Side-chain preferences of a minibinder against a Microbacterium homeodomain-like protein

A tryptophan sits in a target loop just beyond two consecutive helical prolines, with a β-strand nearby. This site belongs to a homeodomain-like domain-containing protein from Microbacterium.

Target sequence: MTGDSGGKDSDSGVETFTATVEYLPDDDARPIEIGGPALTLRSPGTLVVDHHPRIGLETRIRVSASGSFWLRILSVAIESYGAEEVNSEDLRNVRVIDLLRQHLPPLAGWTPFTSHALASETFSSAIRDQWPSPGAMGEVARTYNVALALRLHPIKAVTDAFGISRSTAHRWINQCRESGLIVSG

Starting minibinder, 71 residues: MDARNYFALYMLAQYLFSGEFGRAKRISNIRVSDDGNELVFEVETDKGRFRVRVVWDPDNPEKYTVTIERI

The predicted pose of the binder on its target:
């Protein structure tokens, strides 16, 4: 799918969806750790998404992590490929925060400890069984810190990833915080 | 496939499959090409099954194309 915008099949809702995504760091960008060492982003830079929600769009989101543990959005530009009008529903349906959380982690730096961070029952039960081992605390804290840095709901991210209750997630995060694993703003 | 890609799968599954494709329940059939630039996996949701293909640009690890197909 070289050079093409992402898009949906024209027949029914969603049989095929395609997007092309690129991160373009600025010339003076430098690696910045967000969410602790779990995610490294060359900052500042621009996330470019070529996609086709209703019409073909190029969505550019300029971000910075400099001097902050949160990701900051500096600008958003949305442009139609086919000279079709971008209407108010299009603006609402280009969910900028969702694009960032969907696409920055695959393009940002990695952690050496992420080999089993899939939301599968086997991984989740392994983390529950190992709690509070250093490895389990590391994975839980990383999930929380990345969610916080991307402006998600970090407790919900932990409950969803590990299949635990909200009260258990709060307890686990407090333990991670006491161990210095939680970043702060 | 390195550790970064497994974390990316988790984040993609959580956010691509929380809306119109349904909520992700299970990820399976994970395959990585010999050169490491293509990742394919399947996601089962409450609305069906989907195949996700992520192809990184071989010369630019910060660029990829993602395709989601109902199967």
């Amino acid at each position: 799918m070289t050079g093409d915008s992402g898009g949906k099949d024209s027949d029914s809702g969603v049989e095929t969806f395609t997007a092309t995504v690129e991160y373009l760091p600025d010339d003076d960008a430098r690696p910045i750790e967000i969410g602790g060492p779990a995610l490294t982003l060359r900052s500042p830079g621009t996330l470019v998404v070529d996609h086709h929600p209703r019409i073909g769009l190029e969505t550019r989101i300029r971000v910075s992590a400099s001097g902050s543990f949160w990701l900051r959005i500096l600008s958003v530009a949305i442009e139609s490929y086919g000279a079709e009008e971008v209407n108010s529903e299009d603006l609402r349906n280009v969910r900028v925060i969702d694009l960032l959380r969907q696409h920055l982690p695959p393009l940002a730096g990695w952690t050496p400890f992420t080999s089993h961070a899939l939301a599968s029952e086997t991984f989740s039960s392994a983390i529950r069984d190992q709690w509070p081992s250093p490895g389990a605390m590391g994975e839980v804290a990383r999930t929380y810190n990345v969610a916080l840095a991307l402006r998600l709901h970090p407790i919900k991210a932990v409950t969803d990833a590990f299949g635990i209750s909200r009260s258990t997630a709060h307890r686990w995060i407090n333990q991670c915080r006491e161990s210095g694993l939680i970043v702060s703003g | 496939m390195d550790a970064r890609n497994y974390f990316a799968l988790y984040m993609l599954a959580q956010y691509l499959f929380s809306g119109e494709f349904g909520r992700a329940k299970r990820i399976s059939n994970i395959r990585v090409s010999d050169d490491g630039n293509e990742l394919v996996f399947e996601v089962e949701t409450d609305k069906g099954r989907f195949r996700v293909r992520v192809v990184w640009d071989p010369d630019n690890p910060e660029k990829y194309t993602v395709t989601i197909e109902r199967i």

All structures here are computed, so every effect on binding is a prediction rather than a measurement. Initially, the binder's first helix lies against target Pro105, Pro106 and Trp110, while its fourth strand pairs with the target backbone from Glu15 to Val21. Each variant makes substitutions in the working design, the best binder so far.

E20D+K63D ranks far worse than the start. Binder loop residue Glu20 had formed a salt bridge with target Lys8, and strand residue Lys63 had rested against target Glu22. The variant cannot be placed reliably, but a shortened acid at 20 and charge repulsion at 63 are plausible causes.

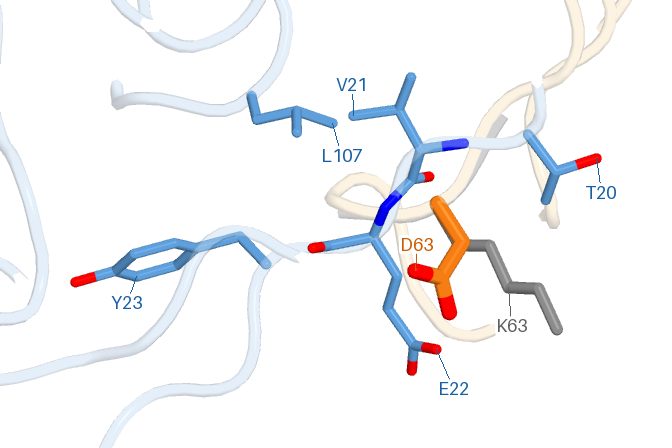
K63D overlaid on the earlier pose near target Thr20 and Glu22, with the old side chain gray, the new one orange and target residues blue. The close-ups each come from a single predicted structure, whose polar contacts are dashed; the description keeps to bonds found in a majority of the models.

For F7T+Y64I, the predicted effect is strongly negative, again without a dependable pose. The binder's helical Phe7 had touched target Pro105 and Val146, and its strand residue Tyr64 had hydrogen-bonded to target His103 amid nonpolar neighbors. Losing either ring may loosen the packing.

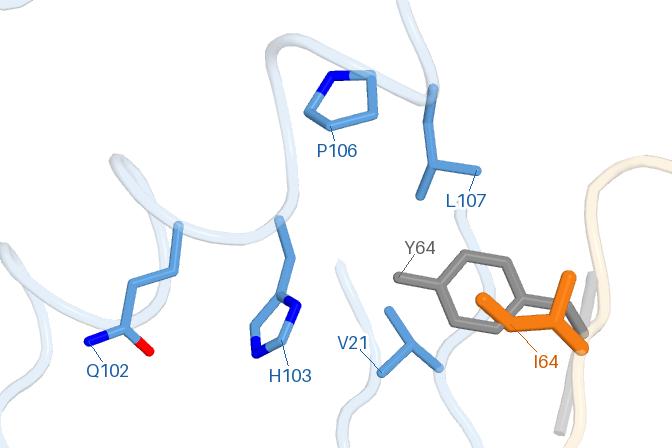
Y64I beside target Val21, His103, Pro106 and Leu107.

R4E+F7L+F21P ranks worse. Binder position 4 still meets target Trp110, but Leu7 now lies there too, away from target Pro105 and Val146. In the binder loop, Pro21 gives up target Val14 and Phe17. The pose shifts, and lost nonpolar contact may be the cost.

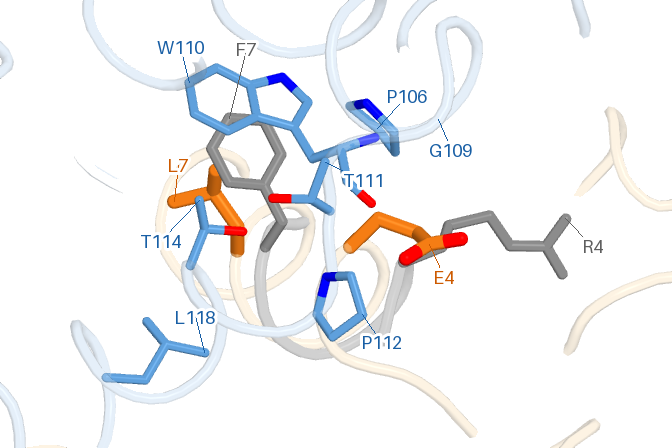
F7L and R4E near target Pro106 and Trp110.

F21Y+T65V+V66A+T67F is expected to hurt. On the binder strand, Val65 cannot keep threonine's hydrogen bond to target Thr20, and Ala66 retains backbone pairing but loses packing against target Ala19. Binder Tyr21 leaves target Val14 and Phe17. New contacts from binder Phe67 apparently do not compensate.

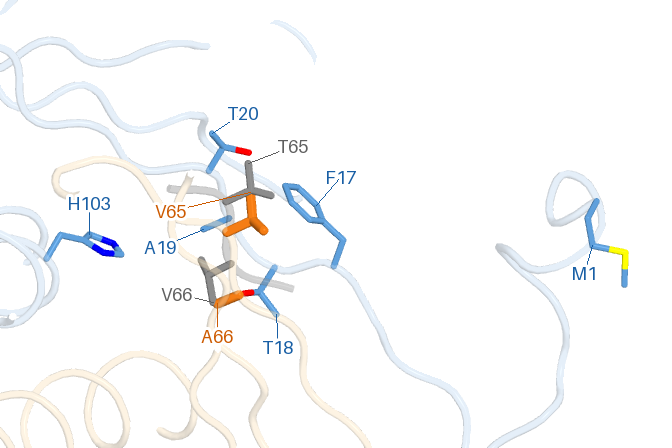
V66A and T65V opposite target Phe17, Thr18, Ala19 and Thr20.

A13M+E62R+V66I ranks better and becomes the working design. Binder loop residue Arg62 keeps the backbone bond to target Tyr23 and reaches Pro25, although the salt bridge to target Arg42 is lost. Binder Ile66 meets target Ala19 as valine did, and helical Met13 has no stable target partner. These contacts do not clearly explain the gain.

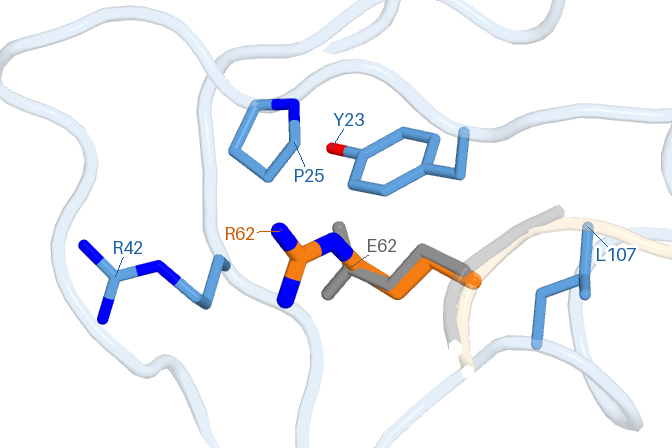
E62R among target Tyr23, Pro25 and Arg42.

K63E+I66V+I68L ranks far worse and yields no reliable pose. The binder's isoleucines had covered target Ala19 and Phe17. Since valine at 66 was compatible with the starting pose, suspicion falls on the reshaped position 68 or, once more, an acid facing target Glu22.

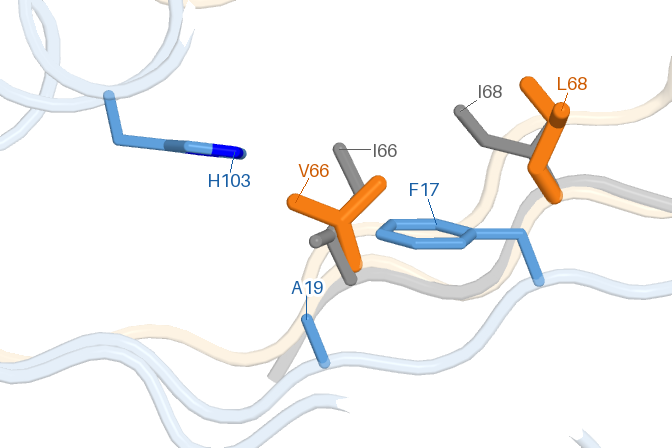
I66V and I68L overlaid on the earlier pose near target Phe17, Ala19 and His103.

The predicted effect of Y15M+I68N is negative. In the binder helix, Met15 keeps target Arg101 and Gln102 but loses Leu152. Binder Asn68 preserves the backbone bond to target Phe17 without packing against it. Both changes appear to sacrifice hydrophobic contact.

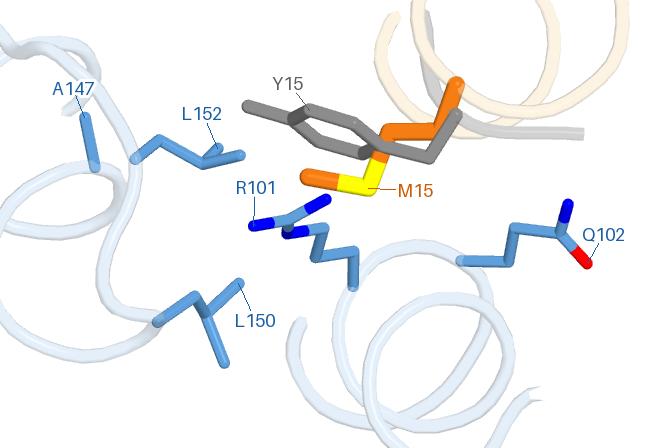
Y15M near target Arg101, Gln102 and Leu152.

D2S+F7N+Q14R+R23P is expected to help, and all four substitutions are carried forward. Binder Asn7 touches target Pro106 as well as Trp110, and the longer Arg14 extends from the helix onto target Ala161. In the binder's loops, Pro23 removes a positive charge near target Lys156, while Ser2 stays off the interface. Closer packing and reduced repulsion may both contribute.

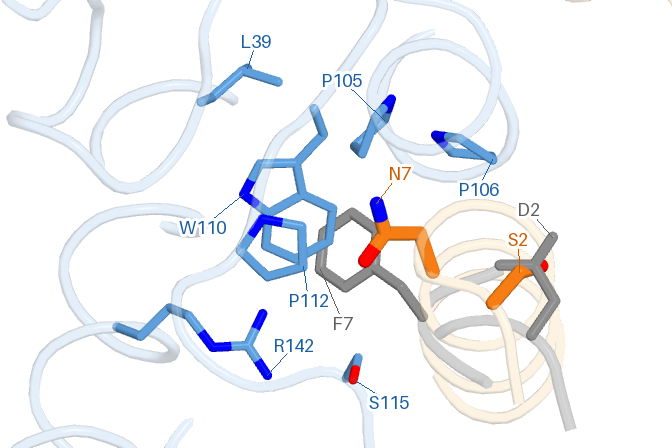
F7N and D2S, shown with target Pro105, Pro106 and Trp110.

L12Q+R62H+Y64F+T65K has a strongly negative predicted effect. Binder positions 64 and 65 lose their hydroxyls and their hydrogen bonds to target His103 and Thr20, respectively. Binder His62 loses target Pro25, while position 12 remains marginal. Backbone pairing at 62 and 64 survives, suggesting that it is insufficient alone.

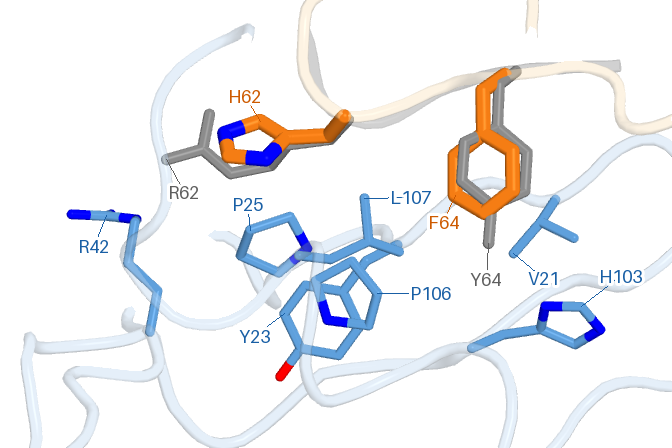
Y64F and R62H with target Tyr23, Pro25, His103 and Leu107.

With Y6W+A8L+L9K, the design ranks worse. Along the binder helix, Trp6 keeps target Leu118 and Lys9 reaches target Trp110, but Leu8 loses alanine's contact with target Pro106. The shifted pose suggests that added bulk changes how the helix sits.

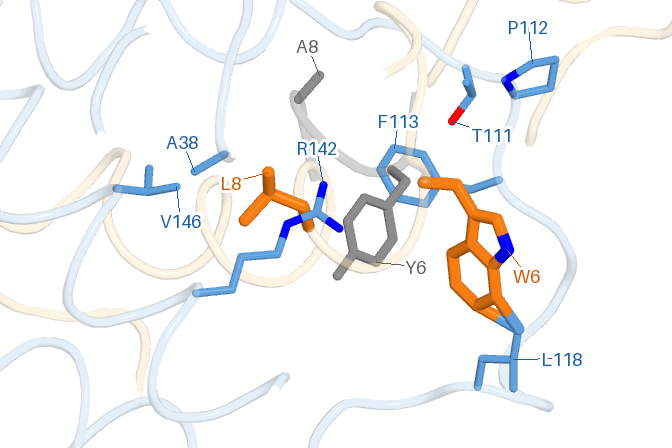
Y6W and A8L, shown with target Pro112, Phe113 and Leu118.

Y15F+S18I ranks better, giving a new working design. Without its hydroxyl, binder residue 15 leaves target Arg101 and Gln102 for a nonpolar patch of Val146, Ala147, Leu150 and Leu152. Binder loop residue Ile18 adds contact with target Ala157. Greater hydrophobic burial is a likely reason, though neither substitution is tested alone. In the shifted pose, binder Tyr10 also reaches target Arg142.

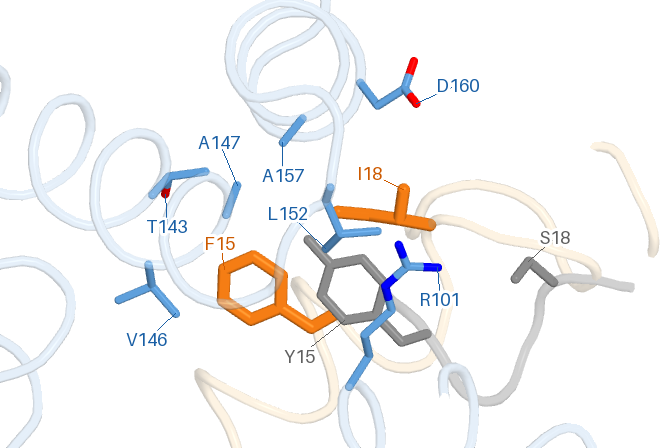
Y15F and S18I with target Val146, Ala147, Leu152 and Ala157.

Y10W+L16I+I66N is expected to hurt badly. Binder Tyr10 had hydrogen-bonded to target Thr143 and the Glu139 backbone while packing widely; tryptophan keeps only target Phe123. Binder Asn66 loses target Phe17 and His103, whereas helical Ile16 still meets target Gln102. Both helix and strand may therefore suffer.

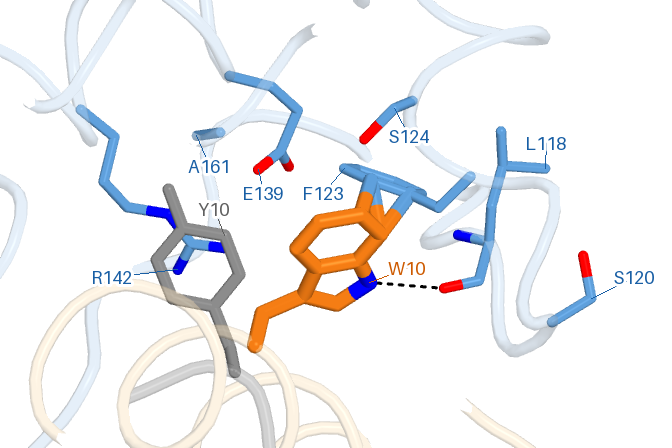
Y10W near target Leu118, Phe123, Glu139 and Arg142.

N7L+R14Q+L16I+R53H ranks far worse. In the working design, Asn7 hydrogen-bonds to the target backbone at Pro105, Pro106 and Ala108, which a leucine side chain cannot do. Binder Gln14 loses arginine's bond to the target Ala161 backbone and its packing against Phe123. Binder positions 16 and 53 show no change in contacts, so the lost polar bonds are the likelier cause.

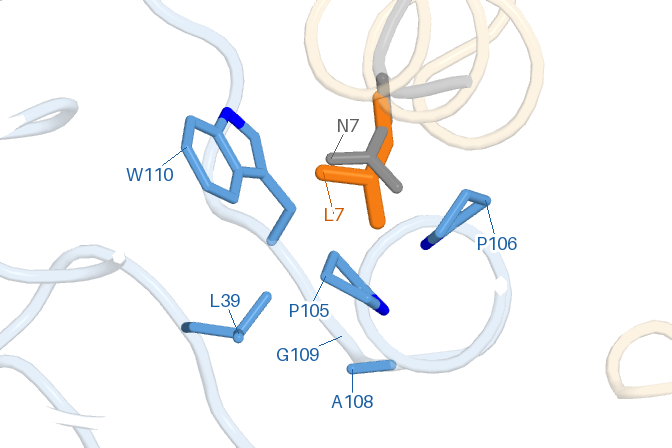
N7L beside target Pro105, Pro106, Ala108 and Trp110.

For A8L+R62W+K63W, the predicted effect is large and negative. The binder's new tryptophans keep most earlier partners, and Leu8 only grazes target Pro106. However, the pose moves and binder Met11 loses target Leu39 and Pro105, so the extra bulk may disturb the helix indirectly.

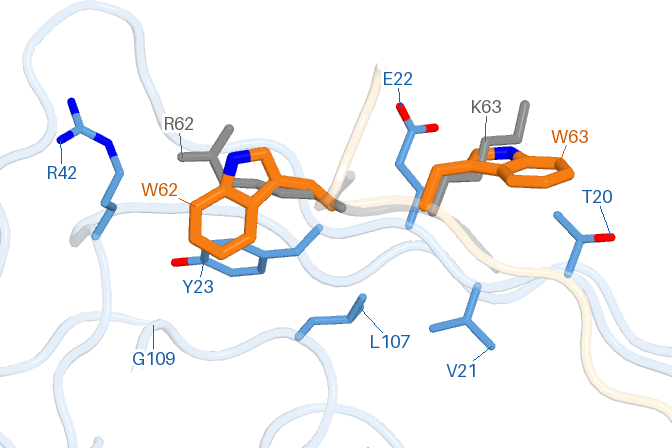
R62W and K63W near target Thr20, Glu22, Tyr23 and Arg42.

L16Q+P23Y+R26Y+I30W ranks worse. Binder Gln16 gains a hydrogen bond to target Arg101 and loop residue Trp30 finds target Ala119, but Tyr23 leaves target Asp160 and Tyr26, on the first strand, makes no lasting contact. The shifted pose separates binder Asn7 from target Trp110 and binder Tyr10 from target Arg142, perhaps outweighing the gains.

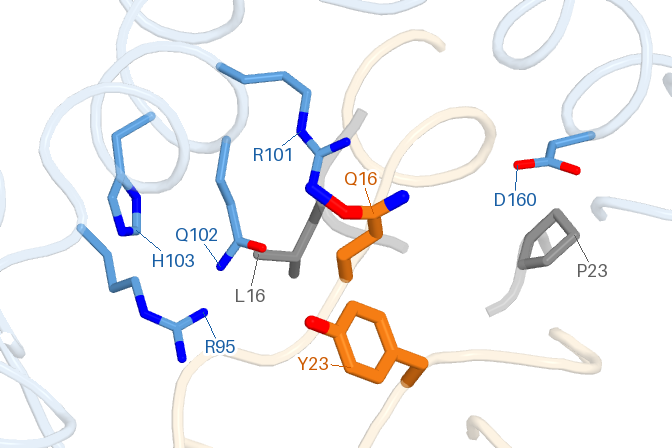
L16Q and P23Y with target Arg95, Arg101, Gln102 and Asp160.

Y6F+Y10F+R14P is expected to hurt greatly. Binder Phe6 still touches target Leu118, but Phe10 lacks the hydroxyl for bonding to target Glu139 and Thr143. Binder Pro14 loses the hydrogen bond to target Ala161 and may also distort the helix. These effects cannot be separated.

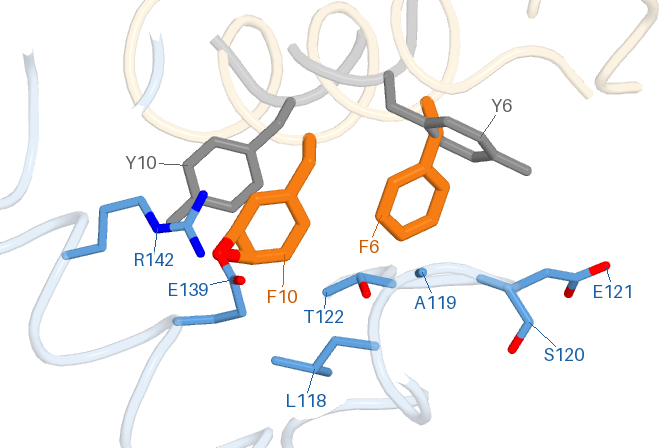
Y6F and Y10F near target Leu118, Ala119, Glu139 and Arg142.

The best design overall carries D2S+F7N+A13M+Q14R+Y15F+S18I+R23P+E62R+V66I. It ranks far better than the start, and its interface is predicted with confidence.

Final sequence: MSARNYNALYMLMRFLFIGEFGPAKRISNIRVSDDGNELVFEVETDKGRFRVRVVWDPDNPRKYTITIERI

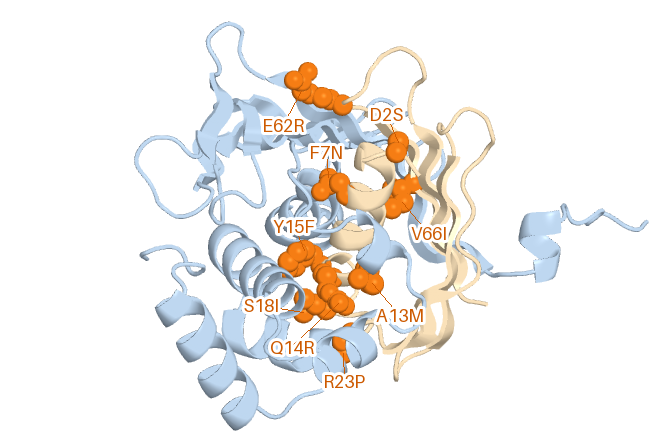
The final complex, with the target pale blue, the binder pale orange and side chains that differ from the start as orange spheres.

The predictions favor a binder helix that combines well-placed polar groups with hydrophobic packing. Binder Asn7 bonds to the backbone around the target's proline pair, Tyr10 to target Glu139 and Thr143, and Arg14 to target Ala161. Binder Met11 covers the prolines and target Trp110, Phe15 occupies the patch around target Leu150, and the nearby Ile18 meets target Ala157.

Along the paired strand, they favor hydroxyls at binder Tyr64 and Thr65, for target His103 and Thr20, and isoleucines at 66 and 68 against target Phe17. They disfavor an acid at binder position 63, small or polar residues at 66, asparagine at 68, added bulk at 8, proline at 14, and replacement of Tyr10 or Tyr64. Because every variant combines substitutions, each of these preferences remains an inference.